Mutating a nanobody against cfp10A

The target is the 9.5 kDa culture filtrate antigen cfp10A, from Micrococcaceae.

Target sequence: MDMITVEVPSVLSSALEGQRSLQVPLPAEGTVRALLEVLGAQYPVFARRVRDERGEIRRYVNIFVGPENIRDLSGLDSQLYPGRTVLIMQSVAGG

Starting nanobody, numbered sequentially along the chain: QVQLVESGGGVVQPGRSLRLSCAASGFISSIIHMGWYRQAPGKQRELVARISLISGSINYADSVKGRFTISRDNSKNTMYLQMNSLKPEDTAVYYCAALVPITSSRLEEYWGQGTQVTVSS

In silico complex, binder last:
């Protein structure tokens, strides 16, 4: 079973039962969107902190597949690869 | 800038062990991940083992679980890969890599030059 590691900053870990790192089975679609839907089904507060009500990634949130920011790829349709970590980071610009 | 230098590669018989080292220098305080990748001739580079300096989590490729162990010595800024029970399929150039956030929206991946491991019967 291919697993995806998701890492979050400490500020988001409270929405994930205190976890800074989670193992999630690779979704069938293999996209970041599918991954976030899996997580959001279990952690709805986390889902709201990452995406807005229109399903868009919040402006101050950055999601990386390995070293690549998905905004430089295909956004939520970006492909996931086994062995890469999905890292979620936030800007601290007081937003 | 982060600089990584691998060492410890060589030619060994199947079933033997090797320990690879990766010495990190430069702006190392910001590294968030360190890991080992390998590339055999004609194949894509693949993850072998990775350690997160954010969470402490360690990930291994299925093909090396139980045989390889990643570790770090913070006092020497050195990461190690202990490779036991080596097989011919482990033959590859092994690369050390480090992931560094340069802004809140940008990461940069630094690579060593690689060290050859050859397991021959």
């Amino acid at each position: 079973m291919d697993m995806i590691t998701v890492e979050v900053p400490s500020v988001l870990s409270s929405a994930l039962e205190g976890q800074r790192s989670l193992q999630v089975p690779l979704p069938a679609e293999g996209t970041v969107r599918a991954l976030l839907e899996v997580l959001g089904a279990q952690y709805p507060v986390f889902a709201r902190r990452v995406r807005d009500e229109r399903g868009e990634i919040r402006r101050y949130v950055n999601i990386f597949v390995g070293p690549e920011n998905i905004r430089d790829l295909s956004g939520l349709d970006s492909q996931l690869y086994p062995g890469r970590t999905v890292l979620i980071m936030q800007s601290v610009a007081g937003g | 800038q982060v600089q990584l230098v691998e060492s410890g590669g060589g030619v060994v018989q199947p079933g033997r062990s090797l320990r690879l080292s990766c010495a990190a220098s430069g702006f190392i305080s910001s590294i968030i991940h360190m890991g080992w990748y390998r590339q055999a001739p004609g194949k894509q580079r693949e993850l072998v083992a990775r350690i997160s300096l954010i969470s402490g989590s360690i990930n291994y490729a299925d093909s090396v679980k139980g045989r390889f162990t990643i570790s770090r010595d913070n006092s020497k800024n050195t990461m190690y890969l202990q490779m036991n029970s080596l097989k011919p399929e482990d033959t590859a150039v092994y690369y050390c890599a480090a992931l560094v956030p340069i802004t809140s929206s940008r990461l940069e991946e630094y690579w060593g030059q690689g060290t050859q491991v050859t397991v021959s019967s």

All structures and effects on binding described here are computed predictions, not measurements.

The first mutant puts lysine in place of the nanobody's Ser55, a CDR2 residue that hydrogen bonds to the target's Glu7. It is predicted to bind far worse than the starting design, which remains the baseline. No reliable bound structure emerges. A positive charge might seem a natural partner for glutamate, but lysine may be too long to replace serine's close hydrogen bond.

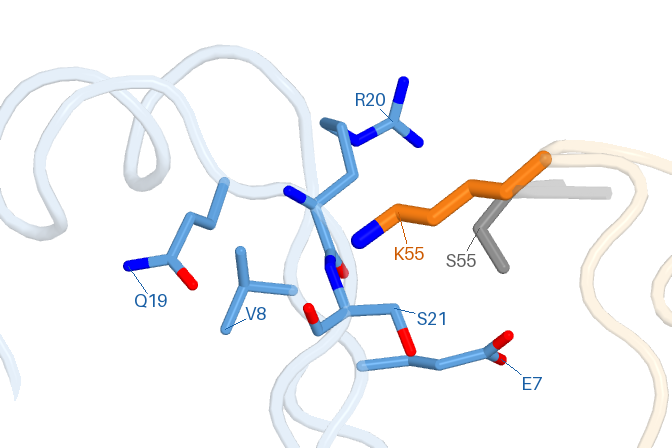
Lysine (orange) in place of Ser55 (gray), overlaid on the baseline pose, with target residues including Glu7, Arg20 and Ser21 in blue. In every panel, a dashed line is a polar contact in that particular model; the text counts only contacts that most of the models share.

Next comes asparagine in place of His33 in CDR1, which hydrogen bonds to the target's Glu7 and rests against its Thr85. The predicted loss is large, and the mutant's placement is uncertain. Asparagine can form hydrogen bonds too, but perhaps lacks the reach and ring surface to serve both partners.

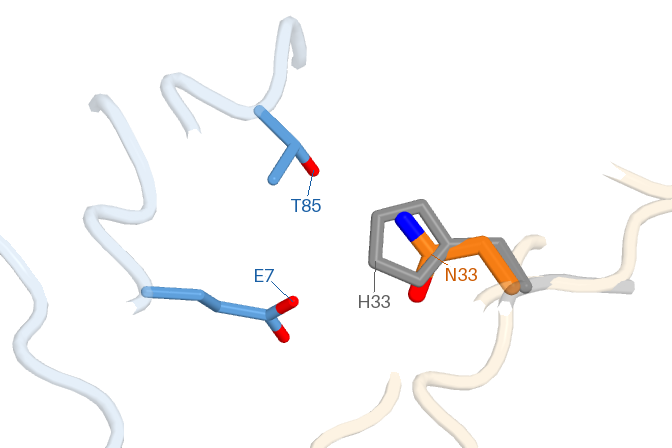
Asparagine in place of His33, with the target's Glu7 and Thr85.

In CDR3, isoleucine goes in place of Leu99, which lies against the target's Pro67. Predicted affinity is much lower. There is no dependable model of the new contacts, but since the two side chains are isomers, shape probably matters here as well as hydrophobicity.

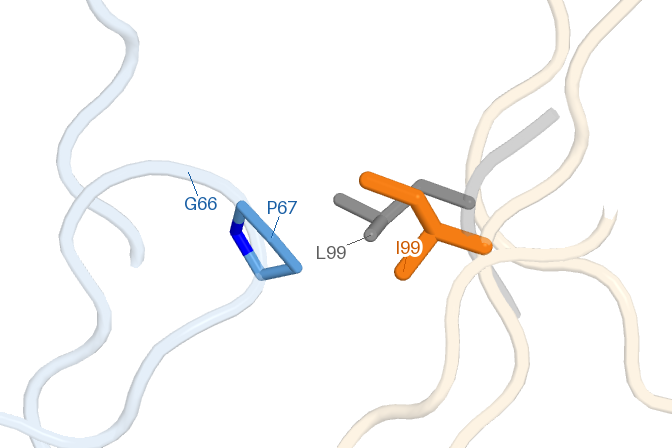
Isoleucine in place of Leu99, with the target's Gly66 and Pro67.

Ser52 in CDR2 also hydrogen bonds to the target's Glu7. Threonine in place of this serine is expected to reduce affinity sharply, and it leaves the binding geometry unclear. The hydroxyl is still available, so the added methyl group may crowd the site or turn the hydroxyl away.

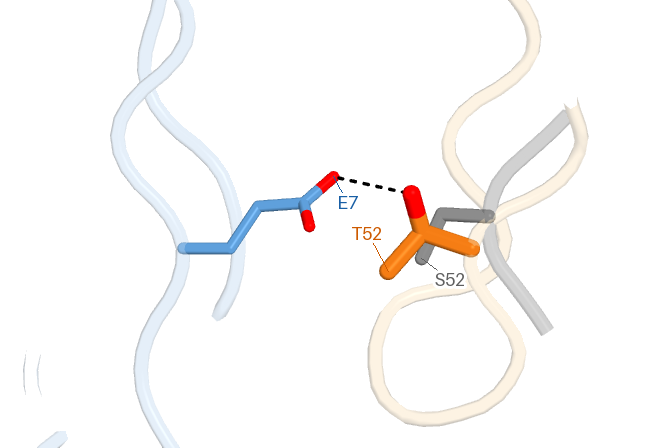
Threonine in place of Ser52, with the target's Glu7.

Another mutant has histidine in place of Ile32, a CDR1 residue that only grazes the target's Leu87. The predicted effect is strongly negative, with no trustworthy complex to inspect. Such a faint original contact does not explain so large a change.

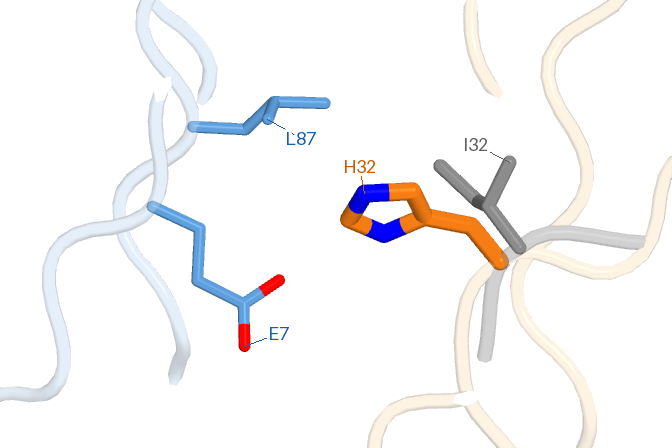
Histidine in place of Ile32, with the target's Glu7 and Leu87.

Back in CDR2, asparagine in place of Ser52 swaps the hydroxyl that bonds to the target's Glu7 for an amide. This mutant is predicted to bind much worse. How it would sit is uncertain, but together with threonine it suggests that the position has little room beyond a serine.

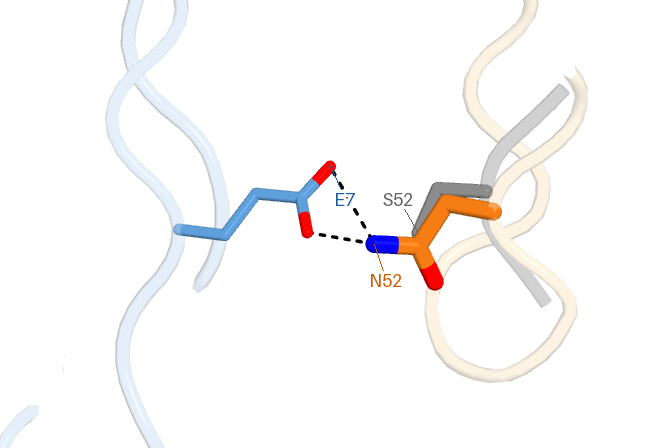
Asparagine in place of Ser52, with the target's Glu7.

Leu107 in CDR3 nestles against the target's Phe64 and Pro67. With lysine in place of Leu107, predicted affinity is far lower. The nanobody cannot be placed with confidence, plausibly because a charged, flexible side chain is a poor match for two nonpolar rings.

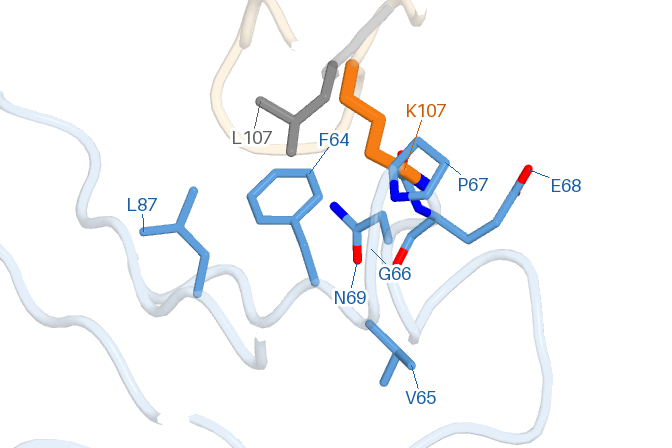
Lysine in place of Leu107, overlaid on the baseline pose, with target residues including Phe64 and Pro67.

The next mutation is phenylalanine in place of Ile54, a CDR2 residue that just brushes the target's Glu7, Arg20 and Leu87. It brings a large predicted gain, and this mutant becomes the baseline. Phe54 packs against the target's Glu7, Val8, Pro9, Leu87 and Met89, and its backbone hydrogen bonds to the target's Arg20. The nanobody's neighboring Ser55 now also leans on the target's Glu7 and Arg20. The broad ring seems to fill a mostly hydrophobic patch that isoleucine could hardly reach.

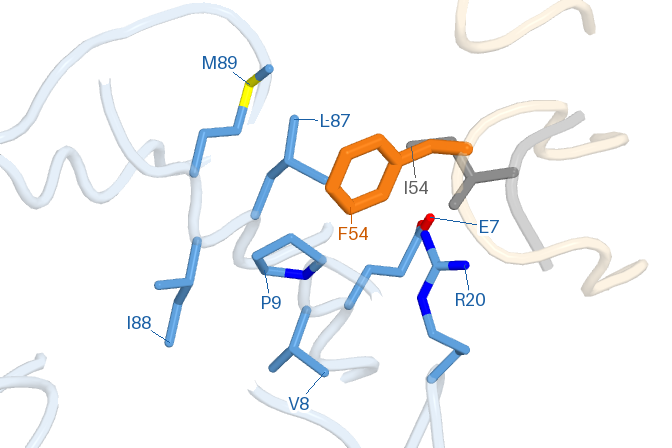
Phenylalanine in place of Ile54, with target residues including Glu7, Val8, Pro9, Arg20, Leu87 and Met89.

On this baseline, threonine goes in place of Ser57, a CDR2 residue in slight contact with the target's Glu7 and Ser21. Predicted affinity is about the same, and the mutation is not kept. Thr57 does settle against the target's Ser21, but that contact apparently adds little.

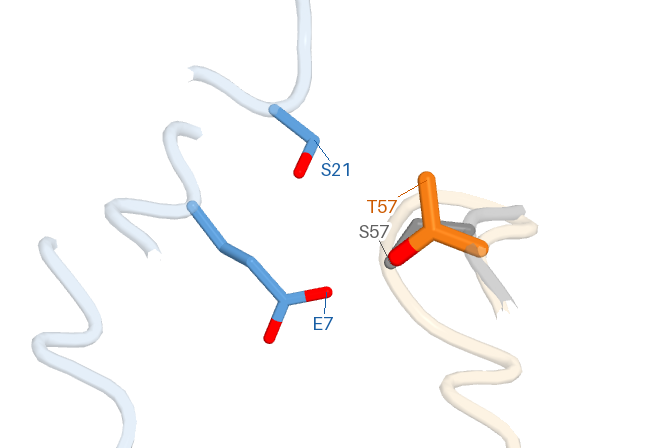
Threonine in place of Ser57, with the target's Glu7 and Ser21.

Leucine in place of the nanobody's Phe54 puts an aliphatic side chain where the ring meets the target's Pro9, Leu87, Met89 and their neighbors. The result is a large predicted loss, so phenylalanine stays. Leu54 only skims the target's Glu7, Arg20 and Leu87, as isoleucine did, which suggests that the patch needs the ring's size or flatness.

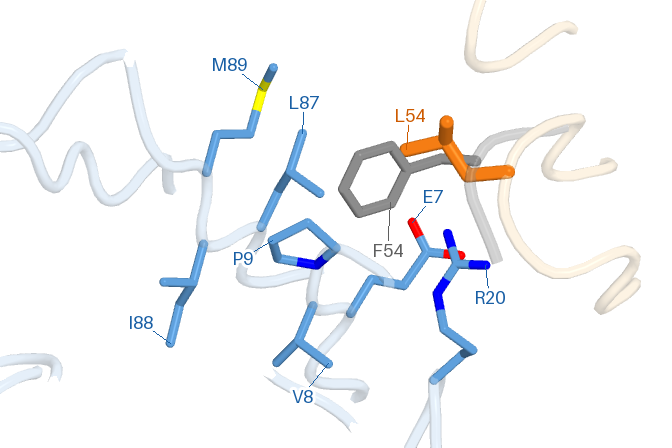
Leucine in place of Phe54, with target residues including Glu7, Pro9, Arg20, Leu87 and Met89.

Ser30 in CDR1 makes no consistent contact with the target. Glycine in place of Ser30 has an essentially neutral predicted effect and is not adopted. Glycine finds no partner either, so this position probably contributes little to the interface.

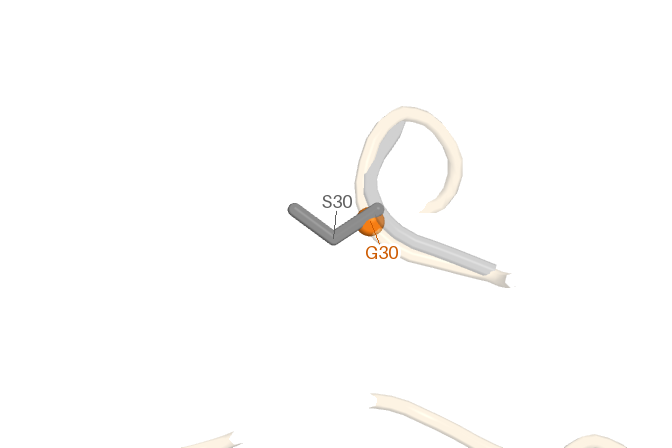
Glycine in place of Ser30, with no target residue near enough to show.

Aspartate in place of the nanobody's Ser52 puts a carboxylate where the hydroxyl bonds to the target's Glu7. It is expected to reduce affinity greatly, and the baseline stands. Asp52 presses against that glutamate without the hydrogen bond, bringing two negative charges together. Repulsion likely adds to the problem of fit suggested by the uncharged threonine and asparagine.

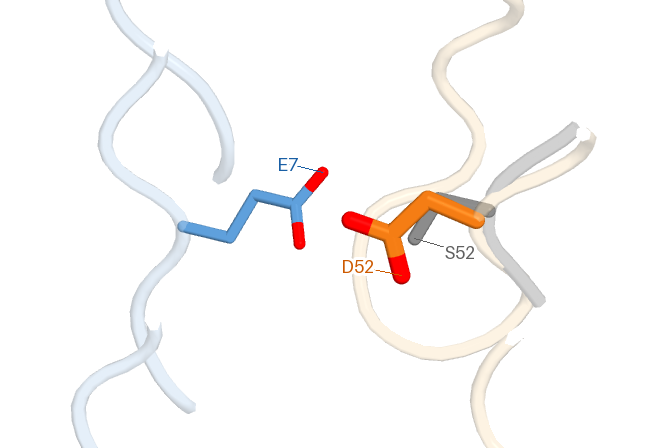
Aspartate in place of Ser52, with the target's Glu7.

Then comes threonine in place of Ile28, a CDR1 residue with no lasting hold on the target. The mutant is predicted to bind about as well as the baseline and is set aside. Thr28 makes no regular contact either. Elsewhere, the nanobody's Ile32 gains packing against the target's Leu87 while the nanobody's Glu109 loses it against the target's Pro67, shifts that may be minor or may cancel.

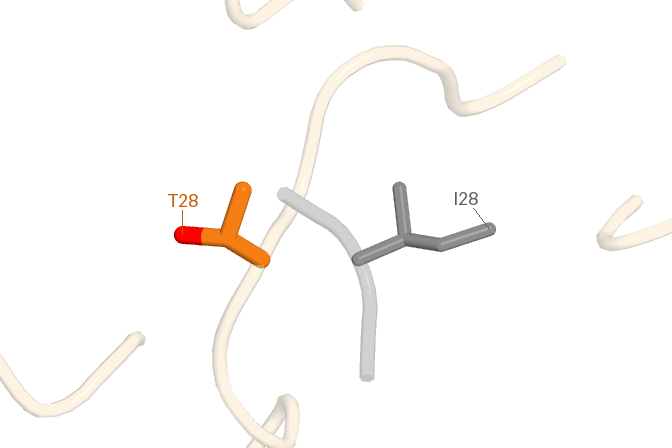
Threonine in place of Ile28, with the baseline overlaid on the mutant's pose and no target residue near enough to show.

Ser105 in CDR3 hydrogen bonds through its backbone to the target's Asn69. Methionine in place of Ser105 leaves predicted affinity roughly unchanged, so serine stays. Met105 keeps the bond and adds packing against the target's Asn62. The swap is probably tolerated because a backbone bond does not require a particular side chain.

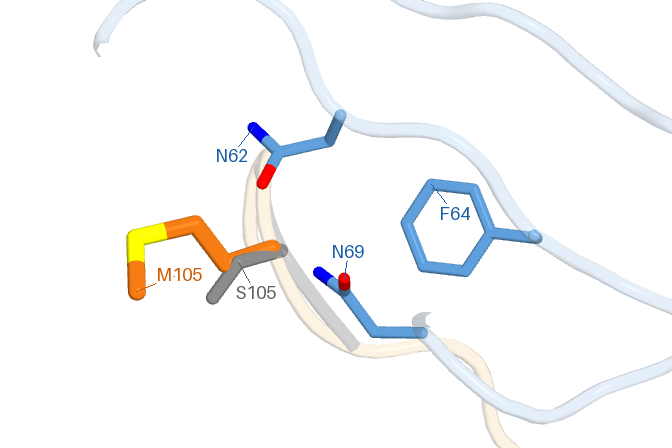
Methionine in place of Ser105, with the target's Asn62, Phe64 and Asn69.

In the same loop, arginine goes in place of Pro101, which has no stable contact with the target. This mutant is predicted to bind better and becomes the baseline. Arg101 lies against the target's Met89, part of the patch that the nanobody's Phe54 covers. Its long side chain may help through packing more than charge, though removing proline could also relax the loop.

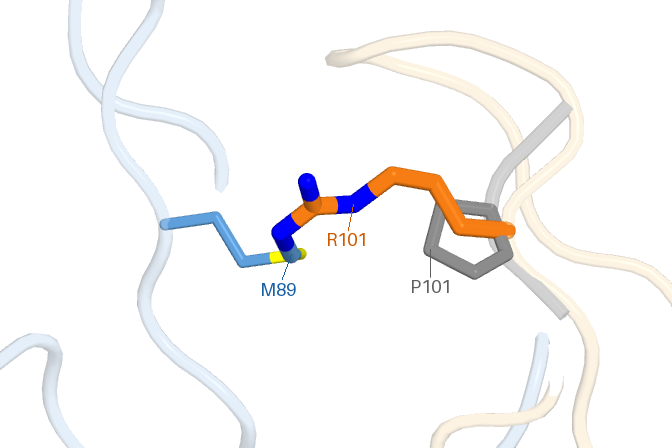
Arginine in place of Pro101, with the target's Met89.

With Arg101 in the nanobody, leucine goes in place of Phe54 again, where the ring still touches the target's Glu7, Val8, Pro9, Leu87 and Met89. Predicted affinity is lower, and phenylalanine is retained. Leu54 keeps the backbone hydrogen bond to the target's Arg20 this time but loses the packing, implying that the ring matters in its own right.

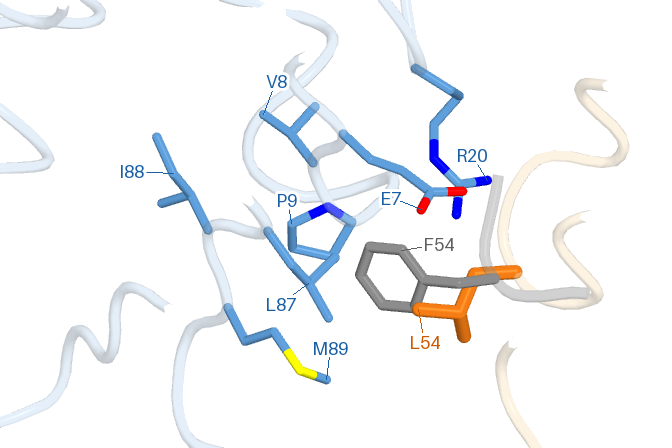
Leucine in place of Phe54, with target residues including Val8, Pro9, Arg20, Leu87 and Met89.

The best design carries phenylalanine in place of Ile54 and arginine in place of Pro101. It is predicted to bind far better than the starting nanobody, and its interface is modelled with confidence.

Final sequence: QVQLVESGGGVVQPGRSLRLSCAASGFISSIIHMGWYRQAPGKQRELVARISLFSGSINYADSVKGRFTISRDNSKNTMYLQMNSLKPEDTAVYYCAALVRITSSRLEEYWGQGTQVTVSS

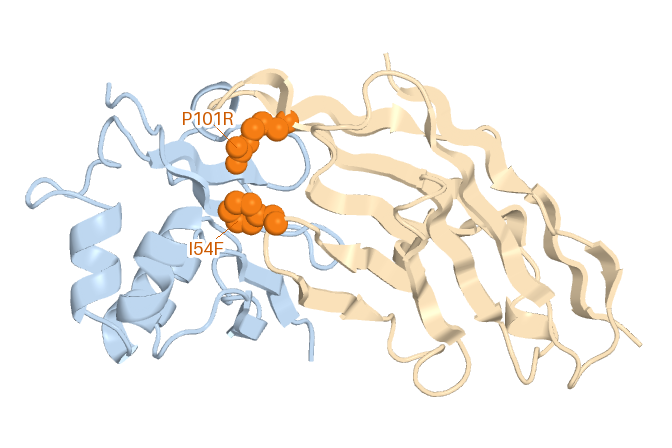
The final complex, with the target in pale blue, the nanobody in pale orange and its mutated side chains, Phe54 and Arg101, as orange spheres.

Against this target, the predictions favor an aromatic ring at nanobody position 54, covering the target's patch around Pro9, Leu87 and Met89, and a long side chain such as arginine at position 101 to reach the same methionine. They also favor keeping the nanobody's His33, Ser52 and Ser55 around the target's Glu7, and its Leu99 and Leu107 on the surface formed by the target's Phe64 and Pro67. Further modelled support comes from the nanobody's Arg50 bonding to the target's Thr85, its Glu109 forming a salt bridge with the target's Arg84, and its backbone at positions 104 and 105 bonding to the target's Asn62 and Asn69.

In the nanobody, the predictions argue against a smaller aliphatic side chain at 54, a larger or acidic one at 52, lysine at 55 or 107, and histidine at 32. Even mild swaps, such as asparagine at 33 or isoleucine at 99, bring large predicted losses. The predicted gains come from leaving established contacts intact and reaching the target's hydrophobic surface from positions that were making little use of it.